The target was a nicotinamidase-related amidase from Marininema. Its binding site consisted mostly of loops, with a few helical residues, and offered a mix of charged side chains, nonpolar patches and exposed backbone. No binding measurements enter this account: every structure and outcome was predicted by computation.

Target sequence: MKGNKHALVIIDMLNDFIGPQAALRCENGEKIVPNIKETVNFAHAQGIQVVFVQETHRKNDADFRVRPVHAIKGTWGSQFIEELQPDESQGDYIVQKRRHSAFSYTDFDLFLREEAIDTVVLTGVWTNVCVRSTASDALYHGYNIICLSDSTASQDDDMHRSGLRDIGLFGEVMTTEDYITRAKEKFPVESAI

Starting minibinder, 81 residues: GQFLRDPTATDDEAIEVARELLEVEDPESDEAQRLASRLLWVTGGDQGPYSEAFNSGDSELLRAYLRSLAEEIIAALEAAQ

The two are predicted to dock like this:
């Protein structure tokens, strides 16, 4: 497993994508929530940086030329789902974006550099869109990429698998359990003495 | 052209969303926007006309568009049943 300092990145786990009331509901979106929660809890315990990525569109964003209006800043649809809220007391960081990639016109790269992070561990939605675009940009910014196959989801399972195949060209793809097991070995937590 | 849609959505879901949209009093509310976007997502509808109405600042135009969208979808899908 590559990298000396990881950030767990949770992409667009928002009310407009996840759950029965979501405007752009994705298949399996609710099924990945327990896996992401487990990974967040692990990351907090190990001192791994957690980053929540949030779409905060304006009303007339370019995305709305090809997808329905969603995740407008200040609306319910743009809020994080109840089950996955950033925890300021744990140092969770929020990146707000208006494009697919978490790197596009955001402070994400600046934050990662400031924290000396060299590896992004990608979770969230959609595997073939925001997650894939973020992975591609991470490669070109010089980061190692790890994508958690069962902590990502897309419009349907076919597009999800297609997204994972593309991301596999940019970095490592593994299950949540495999990541946690390997990260425990690489970043062991020691009791304060 | 052809727009992405929710591949798991059913005609019954589309009809229910359309009926809910017709019940919303304020066409500029967050609820109206969420339901309109859901309806377009489940049907694969063209985003352009809604985006134009949504950004027009004309509530009357937006209400007329939303009513027409919902009524046309209900009529088409119920006729197919």

The binder engaged the site through an early loop and two helices. In the loop, Pro7 and Thr8 lay against the target's Gln155, Asp156 and Glu27. In helix 2, Gln33 and Ser37 hydrogen-bonded to the backbone of target Val69, Arg34 bonded to target Gln21, and Trp41 rested on target Leu24, Trp126 and Gln155. Helix 3 covered parts of the target between Lys59 and Ile72.

Each candidate was made by mutating the best binder so far, called the incumbent.

## Candidate 1: Gln47 to Val

The binder was modified by changing Gln47 to Val, and its predicted affinity rose sharply. Both side chains sat in helix 3 against the target's Val66, Arg67 and Pro68, but the binder's Leu40 now reached Pro68 too. A compact, nonpolar valine probably suited this patch better than a long, polar glutamine. This candidate became the incumbent.

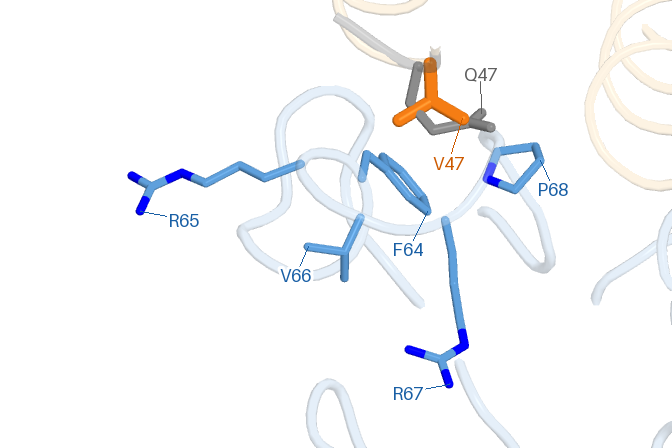
Gln47 to Val, with the old side chain in gray, the new one in orange, and target residues Phe64 through Pro68 in blue. Each close-up shows one of several predicted models, with close polar atoms joined by dashes; some don't hold up in repeat predictions, and the text doesn't count them.

## Candidate 2: Asp6 to Asn, Tyr50 to Leu

Swapping Asp6 to Asn and Tyr50 to Leu left a weaker predicted binder. In the loop, Asn6 formed a hydrogen bond to target Gln155, which aspartate had only grazed. In helix 3, however, the shorter leucine lost tyrosine's contact with target Val69, and binder Leu40 came off target Pro68. The lost packing may have outweighed the new bond, and neither mutation was kept.

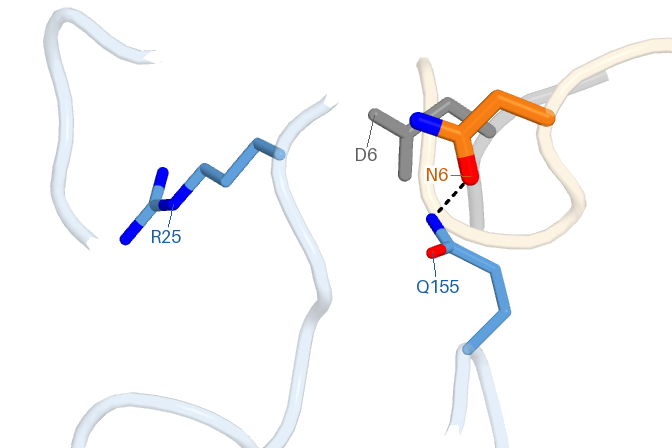
Asp6 to Asn beside target Arg25 and Gln155.

## Candidate 3: Phe54 to Ile, Asn55 to His

As a result of mutating Phe54 to Ile and Asn55 to His, computed affinity was lost. From helix 3, the phenylalanine ring had spanned the target's Lys59, Val69 and Ile72, whereas isoleucine reached only Val69. Histidine still touched target Asn60 but gave up asparagine's packing on Lys59 and its hydrogen bond to that residue's backbone. Either loss could have mattered, and the incumbent stood.

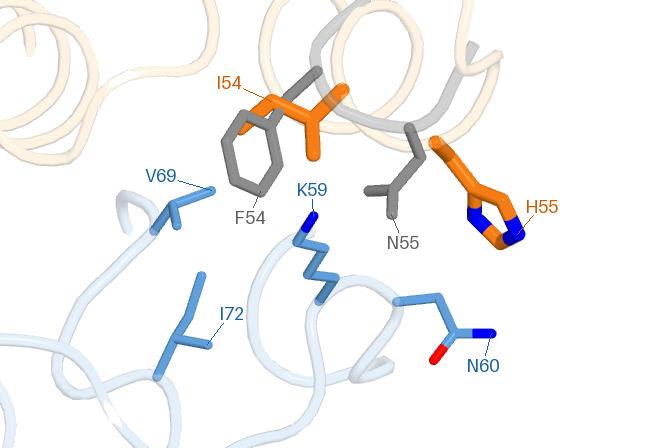
Phe54 to Ile and Asn55 to His, with target Lys59, Asn60, Val69 and Ile72.

## Candidate 4: Ser37 to Met

Applied to the incumbent, Ser37 to Met was predicted to be highly detrimental to binding. The serine had tied helix 2 to the backbone of target Val69, and with methionine the binder could not be placed reliably. Methionine lacks the hydroxyl and probably needed more room than was available. It was discarded.

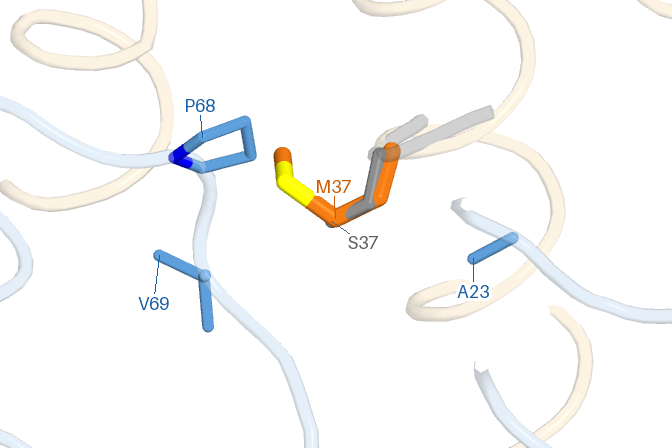
Ser37 to Met near target Ala23, Pro68 and Val69.

## Candidate 5: Gln33 to Asp, Asn55 to Val

The binder was altered through Gln33 to Asp and Asn55 to Val, and its modelled affinity fell steeply. Aspartate, shorter than glutamine and unable to donate a side-chain hydrogen bond, lost hold of target Val69. Valine kept contact with target Asn60 but not Lys59. Helices 2 and 3 thus each lost a bond to the target's backbone, a plausible cause of the drop. The incumbent remained.

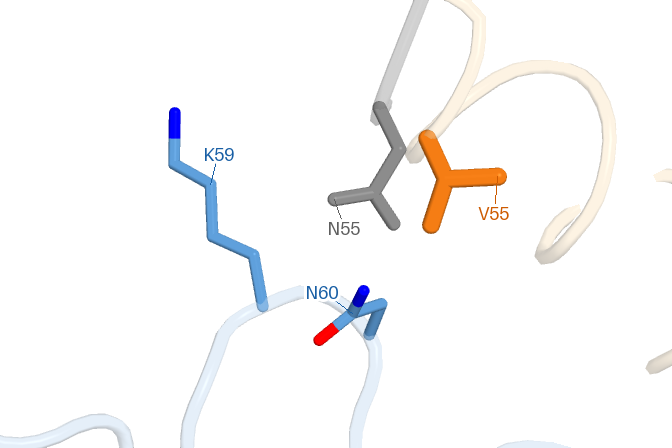
Asn55 to Val beside target Lys59 and Asn60.

## Candidate 6: Leu40 to Ala

Changing Leu40 to Ala left a binder expected to be much weaker. This helix 2 position touched target Pro68 both before and after, so the contacts alone did not explain the result. Alanine may simply have buried less of the proline ring. Leucine was retained.

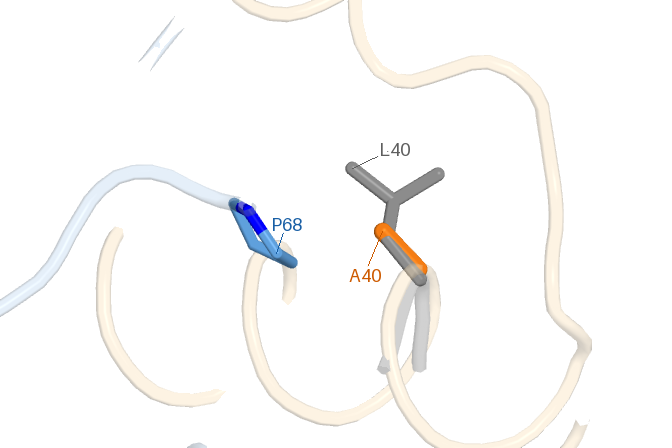
Leu40 to Ala next to target Pro68.

## Candidate 7: Ser37 to Trp

With Ser37 changed to Trp, a great deal of predicted affinity was lost. Where serine had bonded to the backbone of target Val69, the variant gave no trustworthy complex. The bulky indole probably could not fit where helix 2 ran so close to the target, and serine stayed.

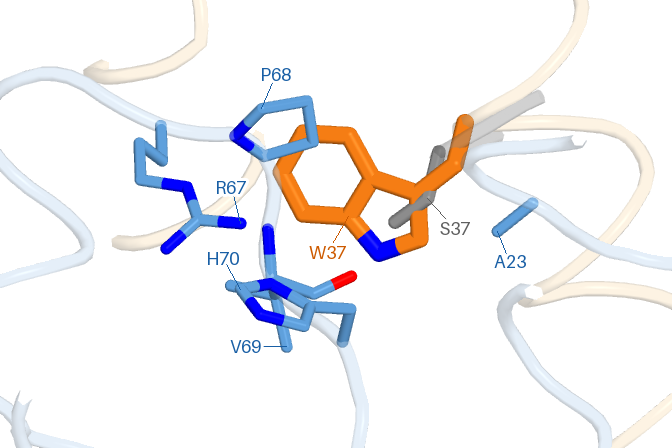
Ser37 to Trp among target Ala23 and Arg67 through His70.

## Candidate 8: Gly48 to Leu, Ser51 to Leu

Applied together, Gly48 to Leu and Ser51 to Leu were predicted to be beneficial for binding. In helix 3, the glycine had made no lasting contact and the serine had only brushed target Phe64. Now Leu51 lay against the target's Phe64 and Arg65, while binder Leu48 and Val47 also met Arg65.

Arginine has a hydrocarbon stem beneath its charged tip, so it can partner nonpolar side chains. Leucine also favors a helix more than glycine or serine does. Both effects may have helped, though neither mutation was tested alone. The pair entered the incumbent.

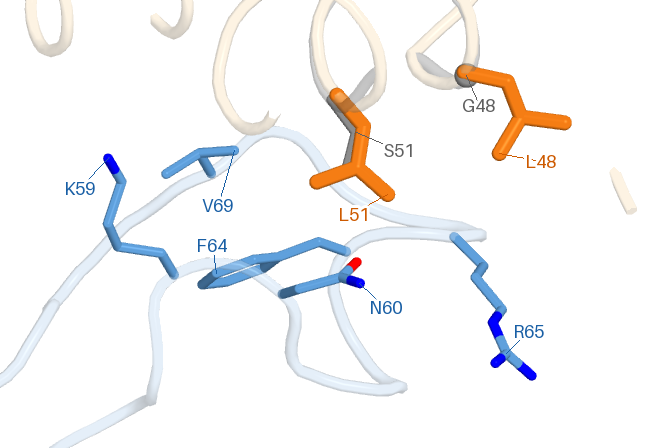
Gly48 to Leu and Ser51 to Leu, with target Lys59, Asn60, Phe64, Arg65 and Val69.

## Candidate 9: Asp30 to Thr, Asn55 to His

Asp30 to Thr and Asn55 to His were introduced, and computed affinity fell sharply. The binder adopted a different pose. In helix 2, position 30 left target Thr75 and only skimmed Gln155. Position 55 left the target's Lys59 and Asn60 to hydrogen-bond with its Asp16 and Gln21 and lean on Trp76. These new contacts apparently did not make up for the old arrangement, and both mutations were dropped.

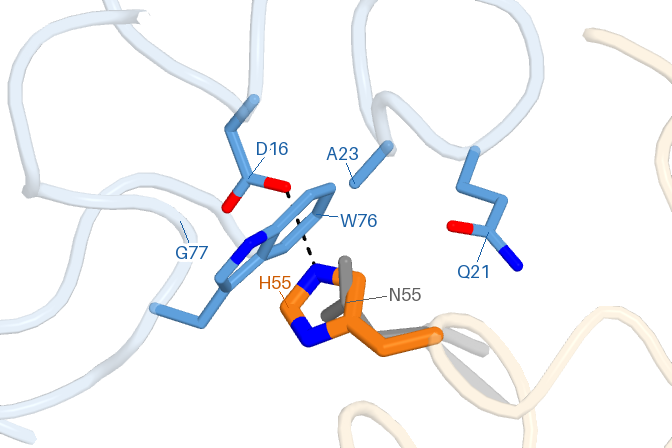
Asn55 to His with target Asp16, Gln21 and Trp76, the old binder overlaid on the candidate's pose.

## Candidate 10: Phe3 to Arg, Gln33 to Phe

Swapping Phe3 to Arg and Gln33 to Phe left a far weaker predicted binder, with no dependable placement on the target. Phe3, in the loop, had made only glancing contact with target Arg65 and Val66, whereas Gln33 had bonded to the backbone of target Val69. A phenyl ring cannot make that bond, which suggested position 33 as the cause without proving it. The incumbent was unchanged.

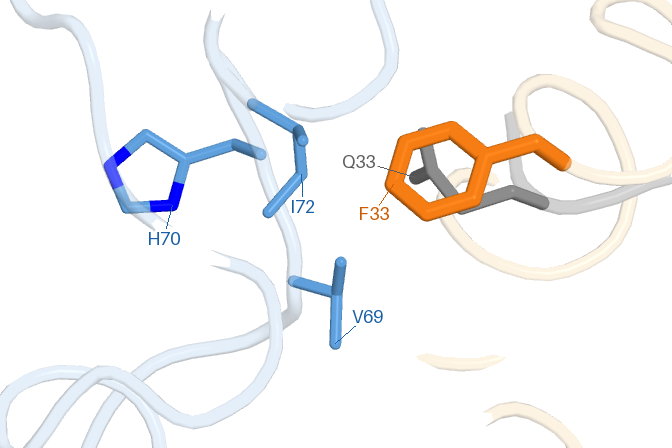
Gln33 to Phe near target Val69, His70 and Ile72.

## Candidate 11: Gln33 to Arg, Val42 to Ala

As a result of Gln33 to Arg and Val42 to Ala, both in helix 2, predicted affinity was gained. Arginine preserved the packing and backbone hydrogen bond at target Val69, and its long, positively charged side chain added a salt bridge to target Asp16. Position 42 made no consistent target contact in either form, and binder Trp41 lost a contact with target Pro68. The salt bridge was the likeliest explanation, although a contribution from Ala42 could not be excluded. Both mutations were carried forward.

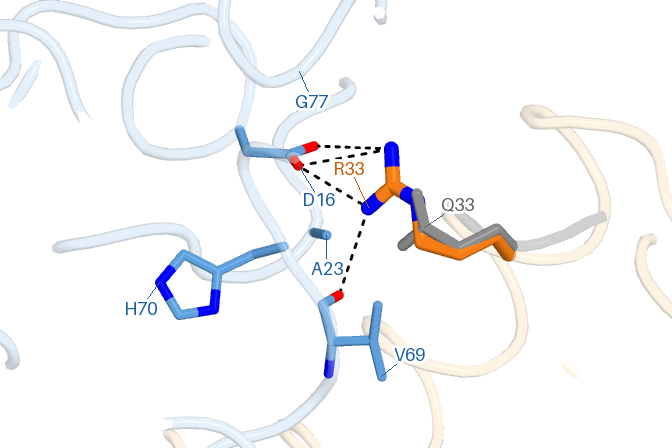
Gln33 to Arg with target Asp16, Ala23, Val69, His70 and Gly77.

## Candidate 12: Leu40 to Ala, Leu51 to Phe

In the new incumbent, Leu40 to Ala with Leu51 to Phe was predicted to be detrimental. Ala40 still touched target Pro68, and Phe51 added target Asn60 to leucine's partners. Binder Trp41 regained Pro68, and the backbone of binder Phe54 bonded to target Lys59.

The binder's loop, however, lost contacts present in the incumbent: Asp6's salt bridge and Thr8's hydrogen bond to target Arg25, and Pro7's packing against target Gln155. Those losses, or the smaller side chain at position 40, may have outweighed the gains. The candidate was set aside.

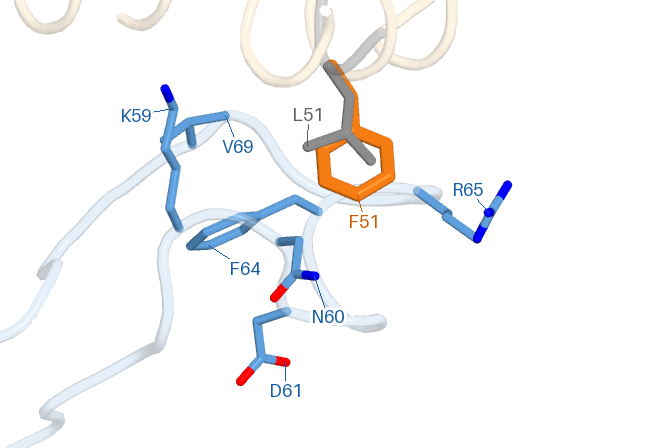
Leu51 to Phe with target Lys59, Asn60, Phe64 and Arg65.

## Candidate 13: Ser37 to Tyr

The binder was modified through Ser37 to Tyr, and its modelled affinity plunged. No convincing bound arrangement emerged. Tyrosine has a hydroxyl, but carries it at the far end of a ring, probably too far out to reproduce serine's bond to the backbone of target Val69. Serine was again kept.

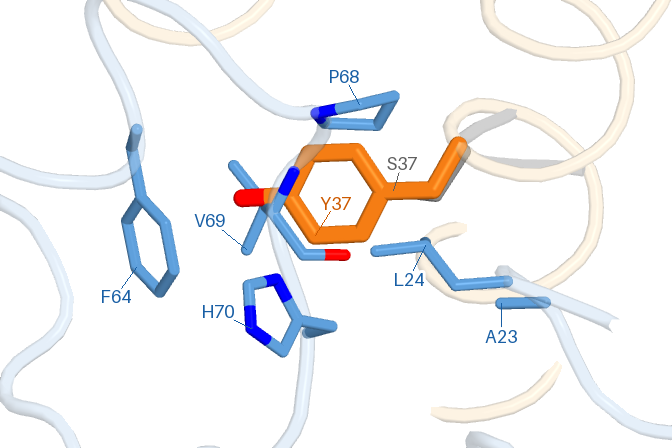
Ser37 to Tyr, overlaid on the incumbent's pose, with target Ala23, Leu24, Pro68 and Val69.

## Candidate 14: Pro7 to Ala, Ser37 to Trp

Mutating Pro7 to Ala and Ser37 to Trp left a binder predicted to be much weaker, and its position on the target was uncertain. The loop proline had rested on target Gln155 and Asp156, and the serine had bonded to target Val69. Tryptophan alone had done similar harm in an earlier incumbent, so little could be learned about Pro7. Neither mutation advanced.

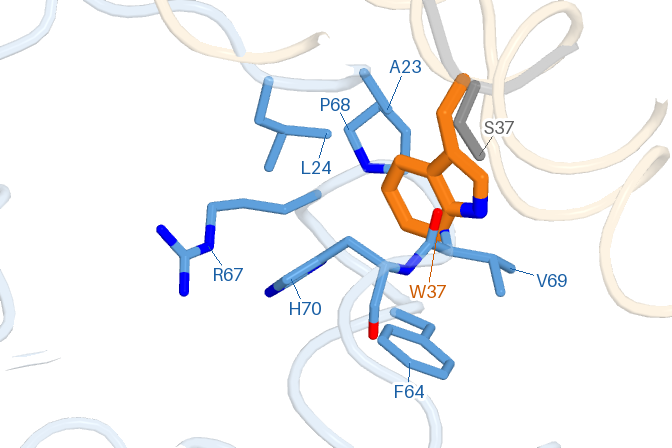
Ser37 to Trp, overlaid on the incumbent's pose, with target Ala23, Leu24, Phe64 and Arg67 through His70.

## Candidate 15: Asp30 to Gln, Phe54 to Tyr

Following Asp30 to Gln and Phe54 to Tyr, much computed affinity was lost. Gln30 stayed on target Thr75 and added a hydrogen bond to the backbone of target Trp76. Tyr54 kept the ring's contacts with target Lys59, Val69 and Ile72, but neighboring binder Asn55 lost both its bond to Lys59 and its packing there. The added hydroxyl may have disturbed that corner, though the contacts did not fully explain so large a drop. The incumbent held.

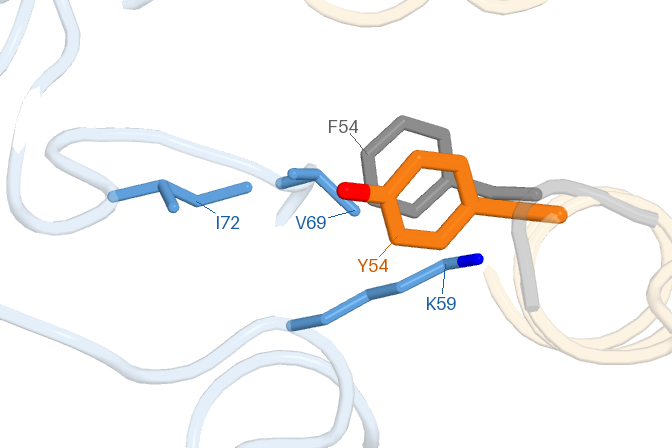
Phe54 to Tyr beside target Lys59, Val69 and Ile72.

## Candidate 16: Arg33 to Gln, Val47 to Ser

Applied as a pair, Arg33 to Gln and Val47 to Ser were predicted to impair binding. Glutamine maintained the contacts with target Val69 but forfeited the salt bridge to Asp16. The polar serine touched the target's Arg67 and Pro68, where valine had covered Arg65, Val66 and Pro68. The result fitted a role for the charge, the nonpolar packing or both, and Arg33 and Val47 remained.

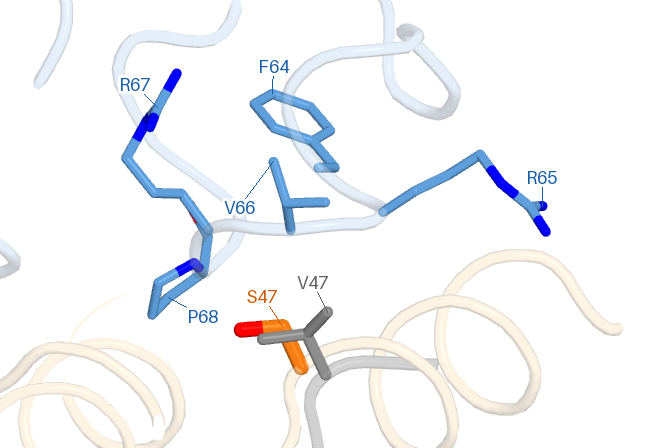
Val47 to Ser with target Phe64 through Pro68.

## Candidate 17: Phe3 to Ile, Asp30 to Ile

The binder was changed through Phe3 to Ile and Asp30 to Ile, and its predicted affinity fell heavily, with no reliable complex to inspect. Phe3 had no persistent target contact in the incumbent, while Asp30 lay against target Thr75. A branched, nonpolar residue may have suited position 30 poorly, but the contacts left the cause open. Both mutations were rejected.

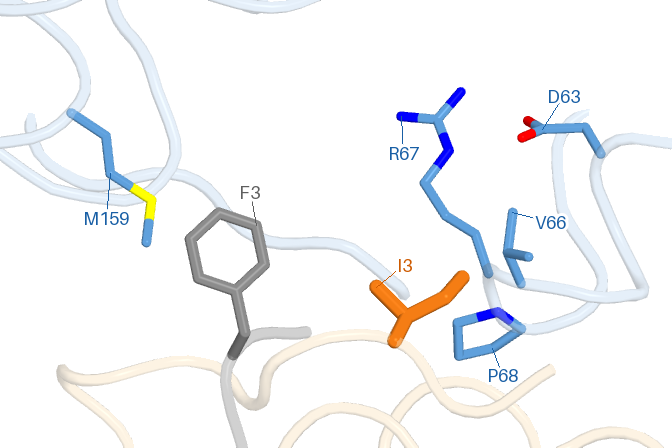
Phe3 to Ile, overlaid on the incumbent's pose, with target Asp63, Val66, Arg67, Pro68 and Met159.

## What the predictions favored

Candidate 11 was the best design overall, with a confidently modelled interface and far better predicted binding than the start. It carried Gln33 to Arg, Val42 to Ala, Gln47 to Val, Gly48 to Leu and Ser51 to Leu.

Final sequence: GQFLRDPTATDDEAIEVARELLEVEDPESDEARRLASRLLWATGGDVLPYLEAFNSGDSELLRAYLRSLAEEIIAALEAAQ

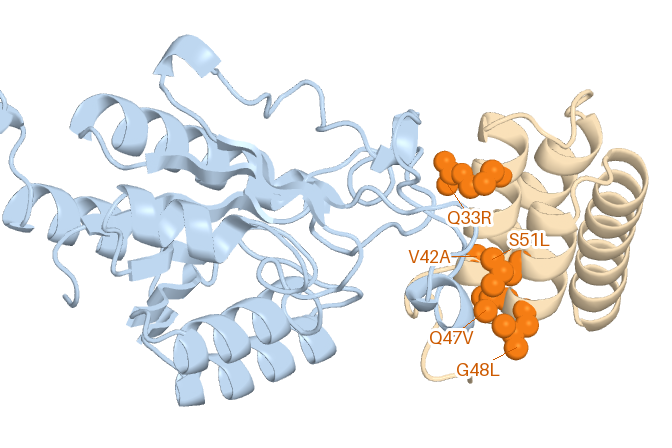
The final complex, with the target in pale blue, the binder in pale orange, and side chains that differ from the start as orange spheres.

The predictions favored nonpolar side chains against the target's stretch from Phe64 to Pro68: Leu40 and Val47, each supported by a single mutation, and Leu48 and Leu51 as a pair. They also favored polar side chains that reached the target's backbone: a small Ser37 at Val69, Asn55 at Lys59, and a long, positive Arg33 linking Val69 with Asp16. The binder's aromatic Tyr50 and Phe54 covered target Val69, although they, like Asp30, Arg33 and Asn55, were tested only in paired mutations. Binder Arg34 and Trp41 made extensive contacts but were never varied, while Asp6, Thr8 and Glu13 gave target Arg25 acidic and polar partners.

The predictions argued against bulk at position 37, against trimming Leu40, and against combinations that replaced Asp30 or broke the bonds to the target's backbone. New contacts were favored when they left those anchors in place.